Q: The target is a DUF433 domain-containing protein from the PVC group: MKTKTPTPTPHIWLDETGRAWIDDTNIKVIEVVLDKMRPERWTADQIYEAHDHYLSLAQIYAAFAYYYDHQAEFDEEIERQDRMVEEMRAQSLNSPGRQKLRAMGLIP

The starting binder is a nanobody: QVQLQESGGGLVQPGGSLRLSCAASGSIYSIPLLGWYRQPPGKQREWVATITRDDELIYADSVKGRFAISRDNAKNTVYLQMNDLKPEDTAVYYCNADKFGDNSWGQGTQVTVSS

The two are predicted to dock like this:
């Protein structure tokens, strides 16, 4: 098990690669941020219910506080994942027609 | 750390079906990307299917129309229904959970399609 170090934010710990985790849970701060910032726009109470009370409200609000202190880094990581999903969608469109057009130089 | 355990592999004839299950040690509700990969004999591991936390289903071209990924959040389980199996589908199948670059993998389950 990798060593985690505390941050100034209660409940928030960093692993050796700098990823932020909520205490000893298997939940990363960015997962809670995704719940809050995605189109669903869940409140802390809704996130609490969605995790079946596995996370406390104190832990959830700590994740929000940590996010706002490091907002640009989290937002960039979320965008990176969105791009990875778009690449998967593009690979699922590798049809014979697209292969023919690519071979003809009409698309990249 | 989410622990993953695959089951449901086996020997099947071409045209047959199998359903793979992936049991997770914790909640899968918030995991951004859940998926299946496979490693054919002597080849590199390749992507098969992904289900996002918003239930978007994305498939590799080679399995589209034949395979179906799904999940049951209440049971913390991901499924891969494999229909119309072909010898080319022979591989060790791996379940994957990708939490923003923090990947968890199962030990794999063997699927063999042969006459």
């Amino acid at each position: 098990m990798k060593t985690k170090t505390p941050t100034p934010t209660p409940h928030i710990w960093l692993d050796e690669t700098g990823r932020a985790w909520i205490d000893d849970t298997n939940i990363k701060v960015i997962e809670v941020v995704l719940d809050k910032m995605r189109p669903e726009r869940w409140t802390a109470d809704q996130i609490y219910e969605a995790h079946d009370h596995y996370l406390s409200l104190a832990q959830i609000y700590a994740a929000f506080a940590y996010y706002y202190d490091h907002q640009a880094e989290f937002d960039e990581e979320i965008e990176r994942q969105d791009r990875m999903v778009e690449e998967m969608r593009a690979q699922s469109l590798n049809s014979p027609g697209r292969q023919k057009l690519r071979a003809m130089g009409l698309i990249p | 750390q989410v622990q993953l355990q695959e089951s449901g592999g086996g020997l099947v004839q071409p045209g047959g079906s199998l359903r793979l299950s992936c049991a997770a040690s914790g909640s899968i509700y918030s995991i951004p990307l859940l998926g299946w990969y496979r490693q054919p004999p002597g080849k590199q591991r390749e992507w098969v299917a992904t289900i996002t936390r918003d239930d978007e289903l994305i498939y590799a071209d080679s399995v589209k129309g034949r395979f179906a990924i799904s999940r049951d959040n209440a049971k913390n389980t991901v499924y891969l229904q494999m229909n119309d199996l072909k010898p080319e589908d022979t591989a060790v199948y791996y379940c994957n959970a990708d939490k923003f670059g923090d990947n968890s993998w199962g030990q794999g389950t063997q699927v063999t399609v042969s006459s």

Where do they meet?

A: On a mostly helical surface of the target. Numbering runs sequentially along each chain, without an antibody scheme. The binder's CDR1 lies against target E31 and H51, CDR2 forms salt bridges with target D35, R38 and R89, and CDR3 reaches target K28, I30 and E31. Framework W47 rests on target M88. All structures and outcomes here are computed, and none has been checked by experiment. Each step makes one swap in the reference, the best design so far.

Q: What does K99S do in the binder's CDR3?

A: Predicted affinity increases greatly, and this becomes the reference. The lysine forms a salt bridge with target E31 and hydrogen bonds with target N26 and K28. Serine hydrogen bonds to K28 and E31, while new contacts appear elsewhere, including binder P32 against target L34. A short polar side chain probably lets the loop settle closer.

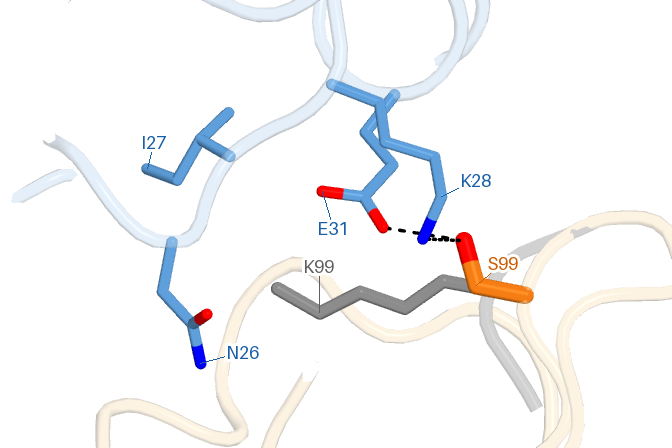
K99S with target N26, I27, K28 and E31, showing the old side chain in gray, the new in orange and target residues in blue. Throughout, dashed lines are the polar contacts of just the one model drawn; the text goes by what most predictions agree on, which may be fewer bonds.

Q: And Y59Q, in CDR2?

A: It is predicted to be neutral, so the reference stays. The tyrosine hydrogen bonds to target S92 through its backbone, whereas glutamine only grazes S92. The ring seems to contribute little.

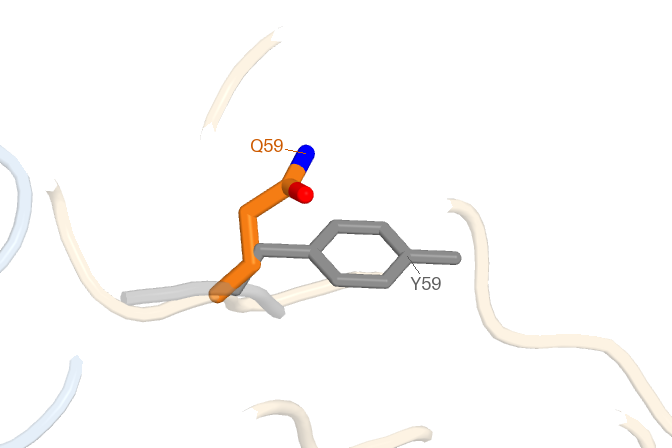
Y59Q, with no target residue near enough to draw.

Q: How does I31Y fare in CDR1?

A: The calculation disfavors it. Neither side chain keeps a steady hold on the target, but binder S30 loses its packing against target E31, and binder F100 its backbone hydrogen bond to target Q81. The larger ring may disturb the loops indirectly.

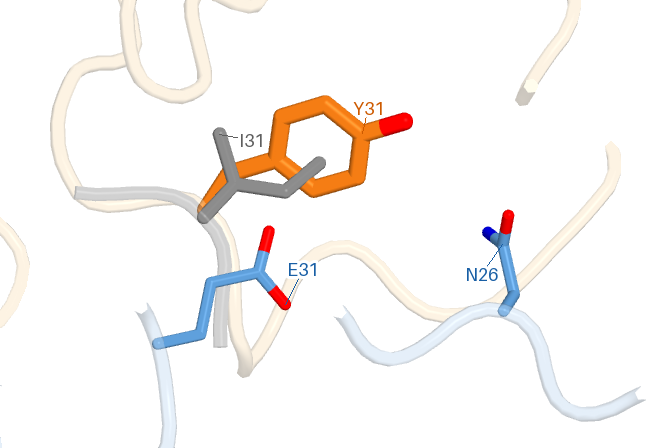
I31Y beside target N26 and E31.

Q: What about D98P in CDR3?

A: The predicted effect is strongly negative. The aspartate only brushes target Q81 and M84, yet with proline the binder cannot be placed reliably. Proline restricts the backbone and removes its amide hydrogen, so it may prevent a loop shape that the interface needs.

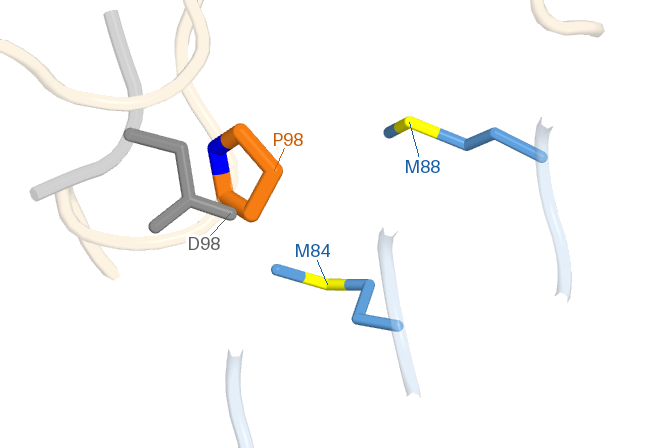
D98P laid onto the earlier design's pose, with target M84 and M88.

Q: And D98V at the same position?

A: Predicted affinity decreases. Valine reaches target L106, and binder S27 and S30 gain hydrogen bonds, but binder P32 comes off target L34 and binder W47 off target M88. Both swaps at this position suggest that aspartate supports the binding arrangement despite making little contact itself.

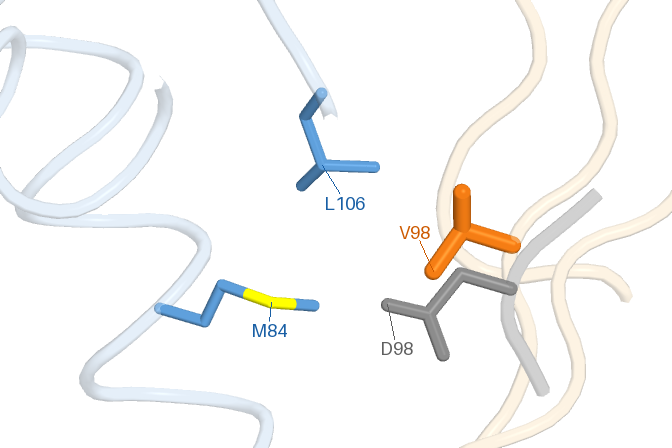
D98V with target M84 and L106.

Q: What happens with Y59D in CDR2?

A: Predicted affinity is essentially unchanged, and Y59 stays. Aspartate keeps the backbone hydrogen bond to target S92, although binder K64 and F100 lose hydrogen bonds. With aromatic, amide and acidic side chains performing alike, this position looks tolerant.

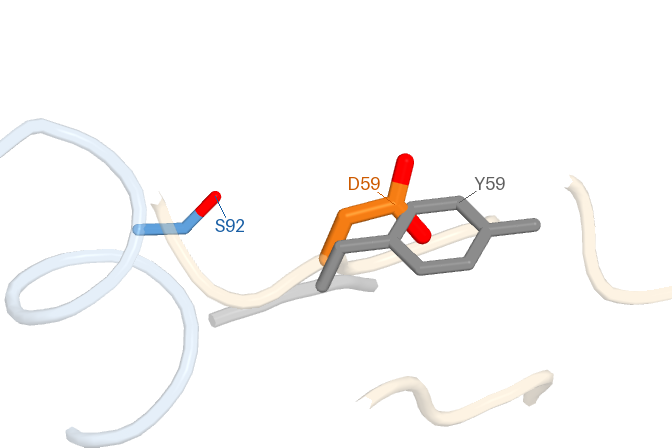
Y59D next to target S92.

Q: What does the calculation make of Y29F in CDR1?

A: The predicted effect is neutral, and the swap is not carried forward. In this reference the tyrosine lies against target A50 and H51. Phenylalanine keeps both and also touches target W42, so the hydroxyl appears dispensable.

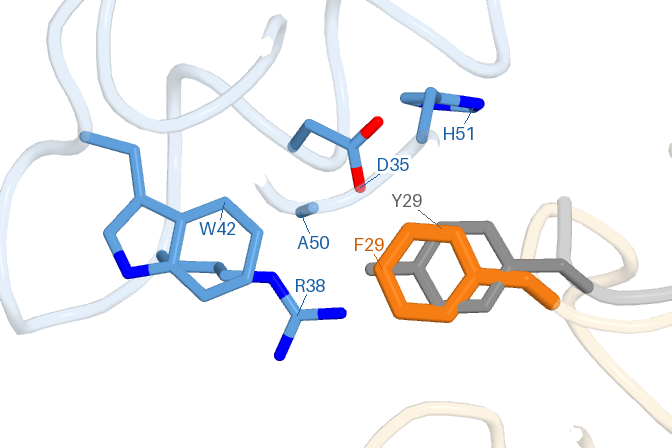
Y29F among target D35, R38, W42, A50 and H51.

Q: How about D54Y in CDR2?

A: It is predicted to be beneficial and joins K99S in the reference. Aspartate forms a salt bridge with target R38. Tyrosine instead lies against target L34, R38 and P39 and hydrogen bonds to the L34 backbone. A close approach between the positive charges of binder R53 and target R38 also disappears. Broader packing and less repulsion plausibly outweigh the lost salt bridge and the hydrogen bonds that binder K64 and F100 give up.

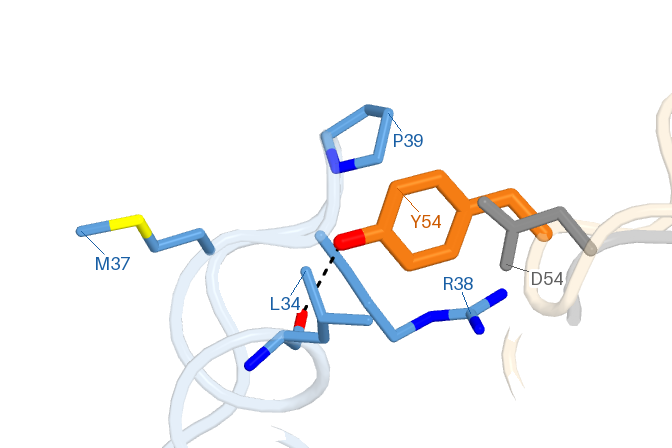
D54Y with target L34, M37, R38 and P39.

Q: What follows from Y29A in CDR1?

A: This step is predicted to be deleterious. In the current reference, tyrosine hydrogen bonds to target D35 and covers target W42, A50 and H51, while alanine scarcely reaches A50. Since phenylalanine is tolerated, the cost probably comes from losing the ring's broad surface.

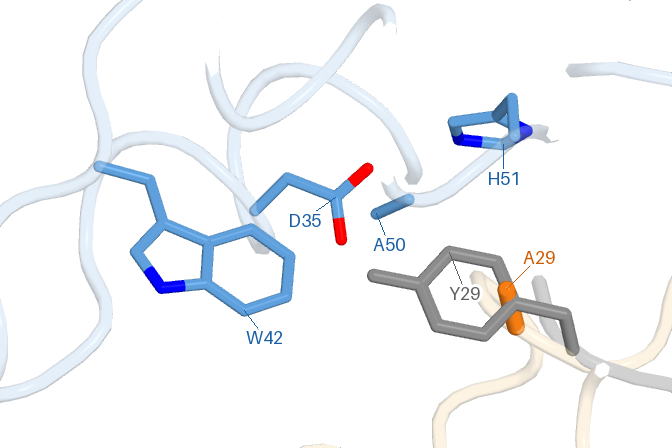
Y29A with target D35, W42, A50 and H51.

Q: And S99G in CDR3?

A: The calculation strongly disfavors it. Serine hydrogen bonds to target K28 and E31, while the glycine variant yields no trustworthy placement from which to read contacts. Removing the hydroxyl and loosening the backbone could both contribute. Smallness alone does not seem to explain serine's advantage over lysine.

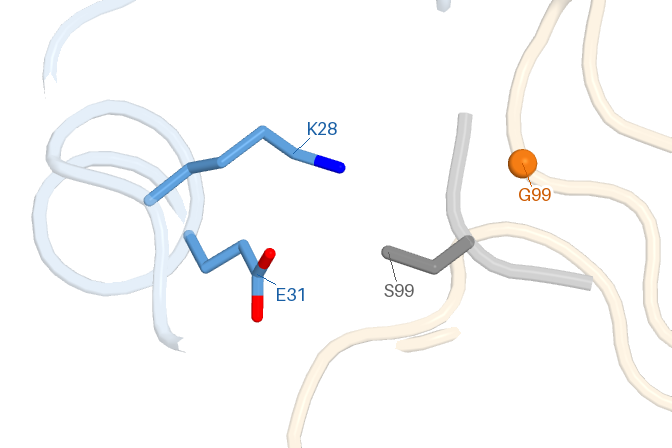
S99G beside target K28 and E31.

Q: What does F100M do next door?

A: Its predicted effect is negative. Phenylalanine fits among target I30, L34, E77, I78 and Q81. Methionine keeps the backbone hydrogen bond to target R19 and some of that packing, but loses L34 and I78. A flexible chain apparently fills this partly hydrophobic patch less well than a flat ring.

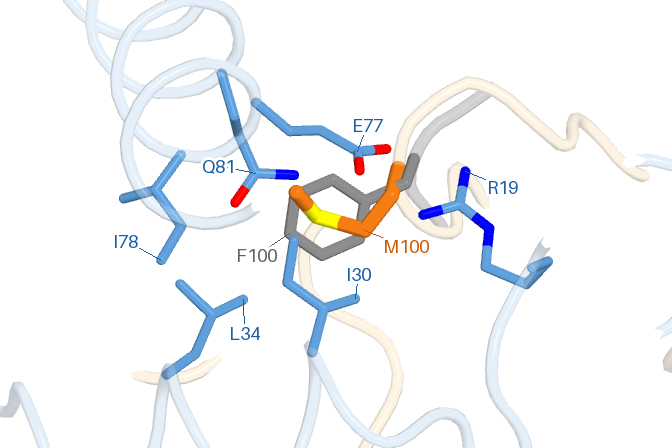
F100M among target R19, I30, L34, E77, I78 and Q81.

Q: How does S99D compare with the reference?

A: Predicted affinity decreases. Aspartate replaces serine's hydrogen bonds with a salt bridge to target K28, but brings a negative charge close to target E31. Binder D102 also loses its own salt bridge to K28, and binder F100 its backbone bond to target R19. A neutral hydroxyl likely suits these opposite target charges because it can bond with both and repels neither.

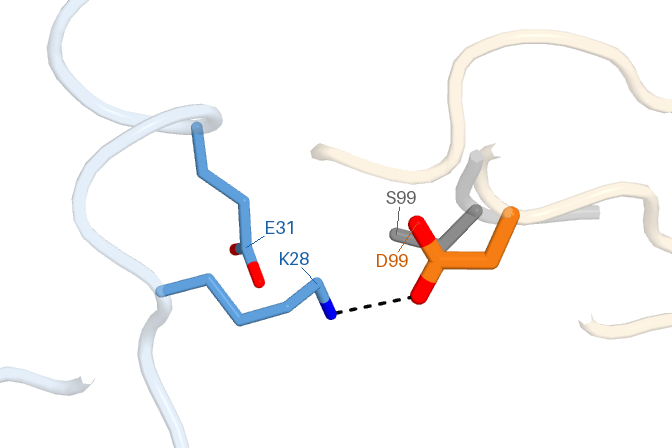
S99D with target K28 and E31.

Q: And F100Y in the same loop?

A: It is disfavored by the calculation. Tyrosine still meets target I30, E77, I78 and Q81, but loses the contact with target L34 and the backbone hydrogen bond to target R19, which now bonds to binder G101. The added hydroxyl may push the ring out of place. Both replacements for F100 lose L34, hinting that this contact matters.

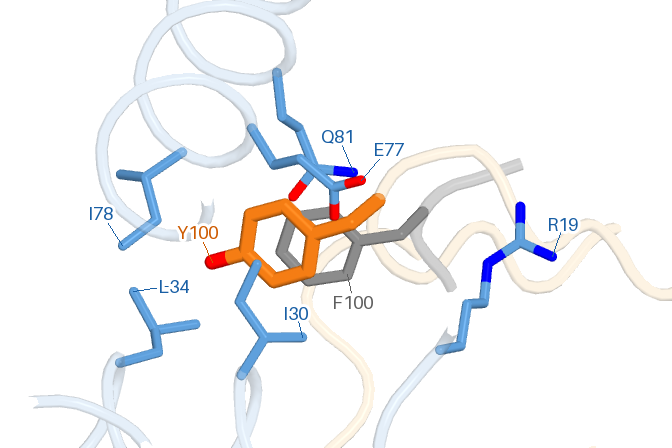
F100Y among target R19, I30, L34, E77, I78 and Q81.

Q: What is the outcome of T52V in CDR2?

A: The calculation favors it, and it enters the reference. Threonine has no stable contact with the target, whereas the similarly shaped valine rests on target V85. Neighboring binder R53 trades its salt bridge with target D35 for one with target D82 and gains a hydrogen bond to target Q81. Binder L33 leaves V85, and binder Y29 leaves target A50. The benefit may come from presenting a nonpolar side chain to V85, from the rearranged arginine, or from both.

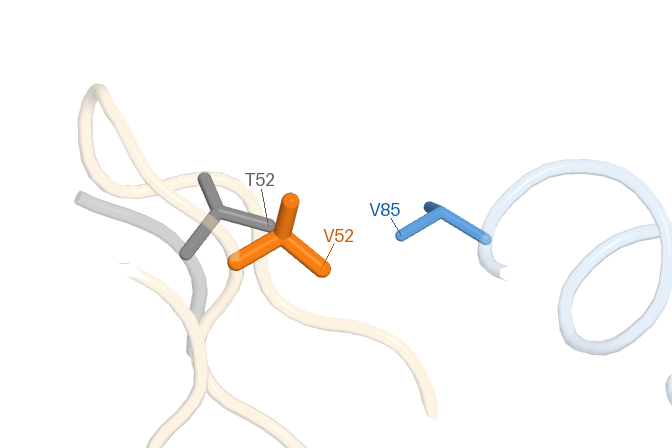
T52V next to target V85.

Q: What about D102P in CDR3?

A: Predicted affinity decreases sharply. Aspartate lies against target K28 and forms a salt bridge with it, while proline touches target R19 instead. The binder shifts on the target, with binder P32 leaving target L34 and Q81, and binder L33 also leaving Q81. This step cannot separate the lost charge from the constrained backbone.

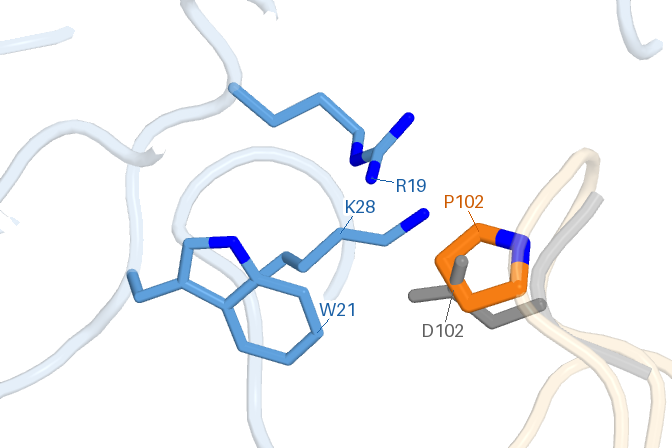
D102P with target R19, W21 and K28.

Q: How does R53Y fare in CDR2?

A: It is predicted to be highly deleterious. Tyrosine still touches target L34 and forms hydrogen bonds with target D82 and, through its backbone, target R38. However, arginine's salt bridge to D82 and hydrogen bond to target Q81 are gone. Binder Y54 also loses its hold on target L34 and P39, and binder D55 approaches the like charge of target E40. The damage seems to spread along the loop.

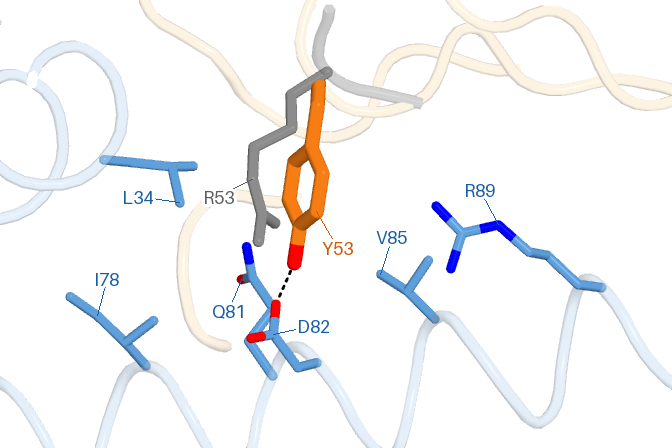
R53Y among target L34, I78, Q81, D82, V85 and R89.

Q: And S99T in CDR3?

A: The predicted effect is large and negative. Threonine presses against target K28 and E31 without making serine's hydrogen bonds to them. Its extra methyl group may keep the hydroxyl from pointing at these partners, which suggests that geometry matters here as much as polarity.

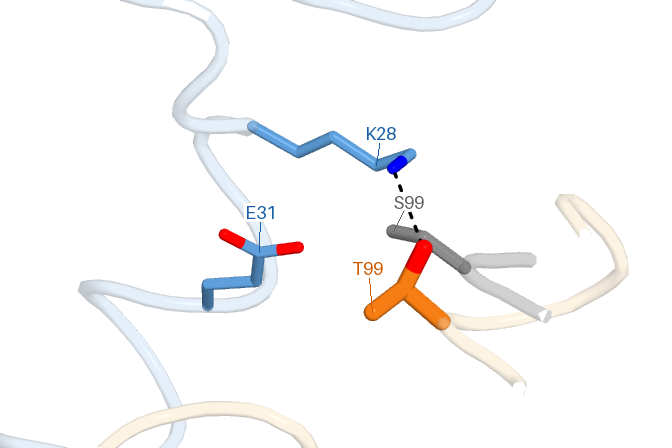
S99T beside target K28 and E31.

Q: What does V52A do in CDR2?

A: It is predicted to be neutral, so the reference keeps valine. Alanine still touches target V85, and contacts appear elsewhere, including a hydrogen bond from binder R53 to the backbone of target I78. With alanine matching valine and threonine trailing it, nonpolar character seems more important than bulk.

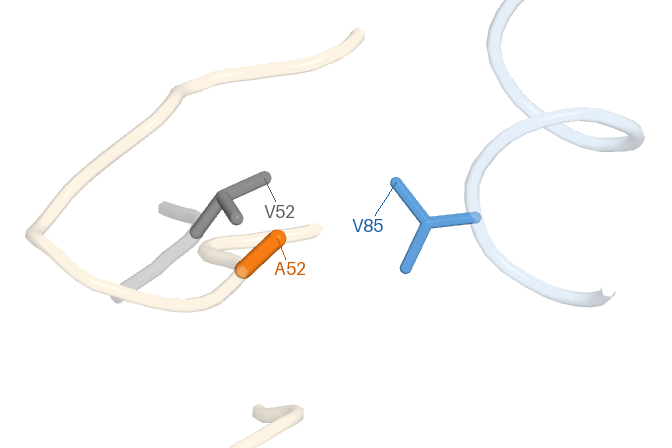
V52A next to target V85.

Q: Which design comes out best overall?

A: The one carrying T52V, D54Y and K99S. The calculation favors it strongly over the start, and its interface is predicted with confidence.

Its sequence is: QVQLQESGGGLVQPGGSLRLSCAASGSIYSIPLLGWYRQPPGKQREWVATIVRYDELIYADSVKGRFAISRDNAKNTVYLQMNDLKPEDTAVYYCNADSFGDNSWGQGTQVTVSS

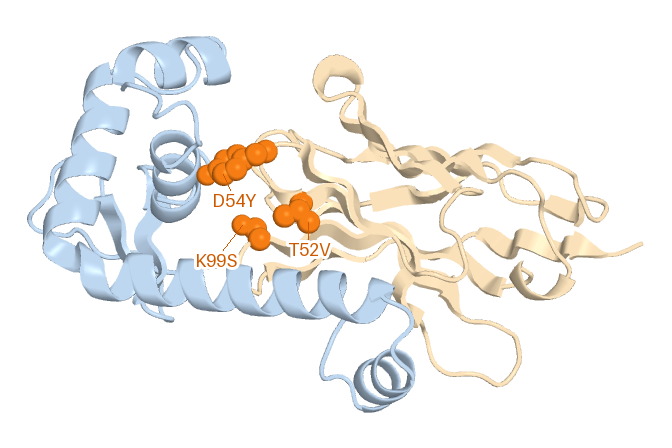
The whole final complex, with the target in pale blue, the binder in pale orange and the side chains changed by T52V, D54Y and K99S as orange spheres.

Q: What does this target want from a binder?

A: In CDR3, the predictions favor serine at binder position 99, hydrogen bonding to target K28 and E31, and phenylalanine at 100, against target I30, L34 and I78. They also favor keeping binder D102 paired with target K28.

In CDR2, they favor a small nonpolar residue at 52 facing target V85, arginine at 53 reaching target Q81 and D82, and tyrosine at 54 across target L34, R38 and P39. In CDR1, they favor an aromatic ring at 29 near target H51. Binder W47, T50 and I58 cover target M88, though no step tests them, and binder position 59 accepts varied side chains.

The predictions argue against proline at binder positions 98 or 102, against glycine, threonine or a charged residue at 99, and against methionine or tyrosine at 100. They also favor leaving binder I31 and D98 in place, since swaps there disturb the modelled interface even though those residues have little direct contact with the target.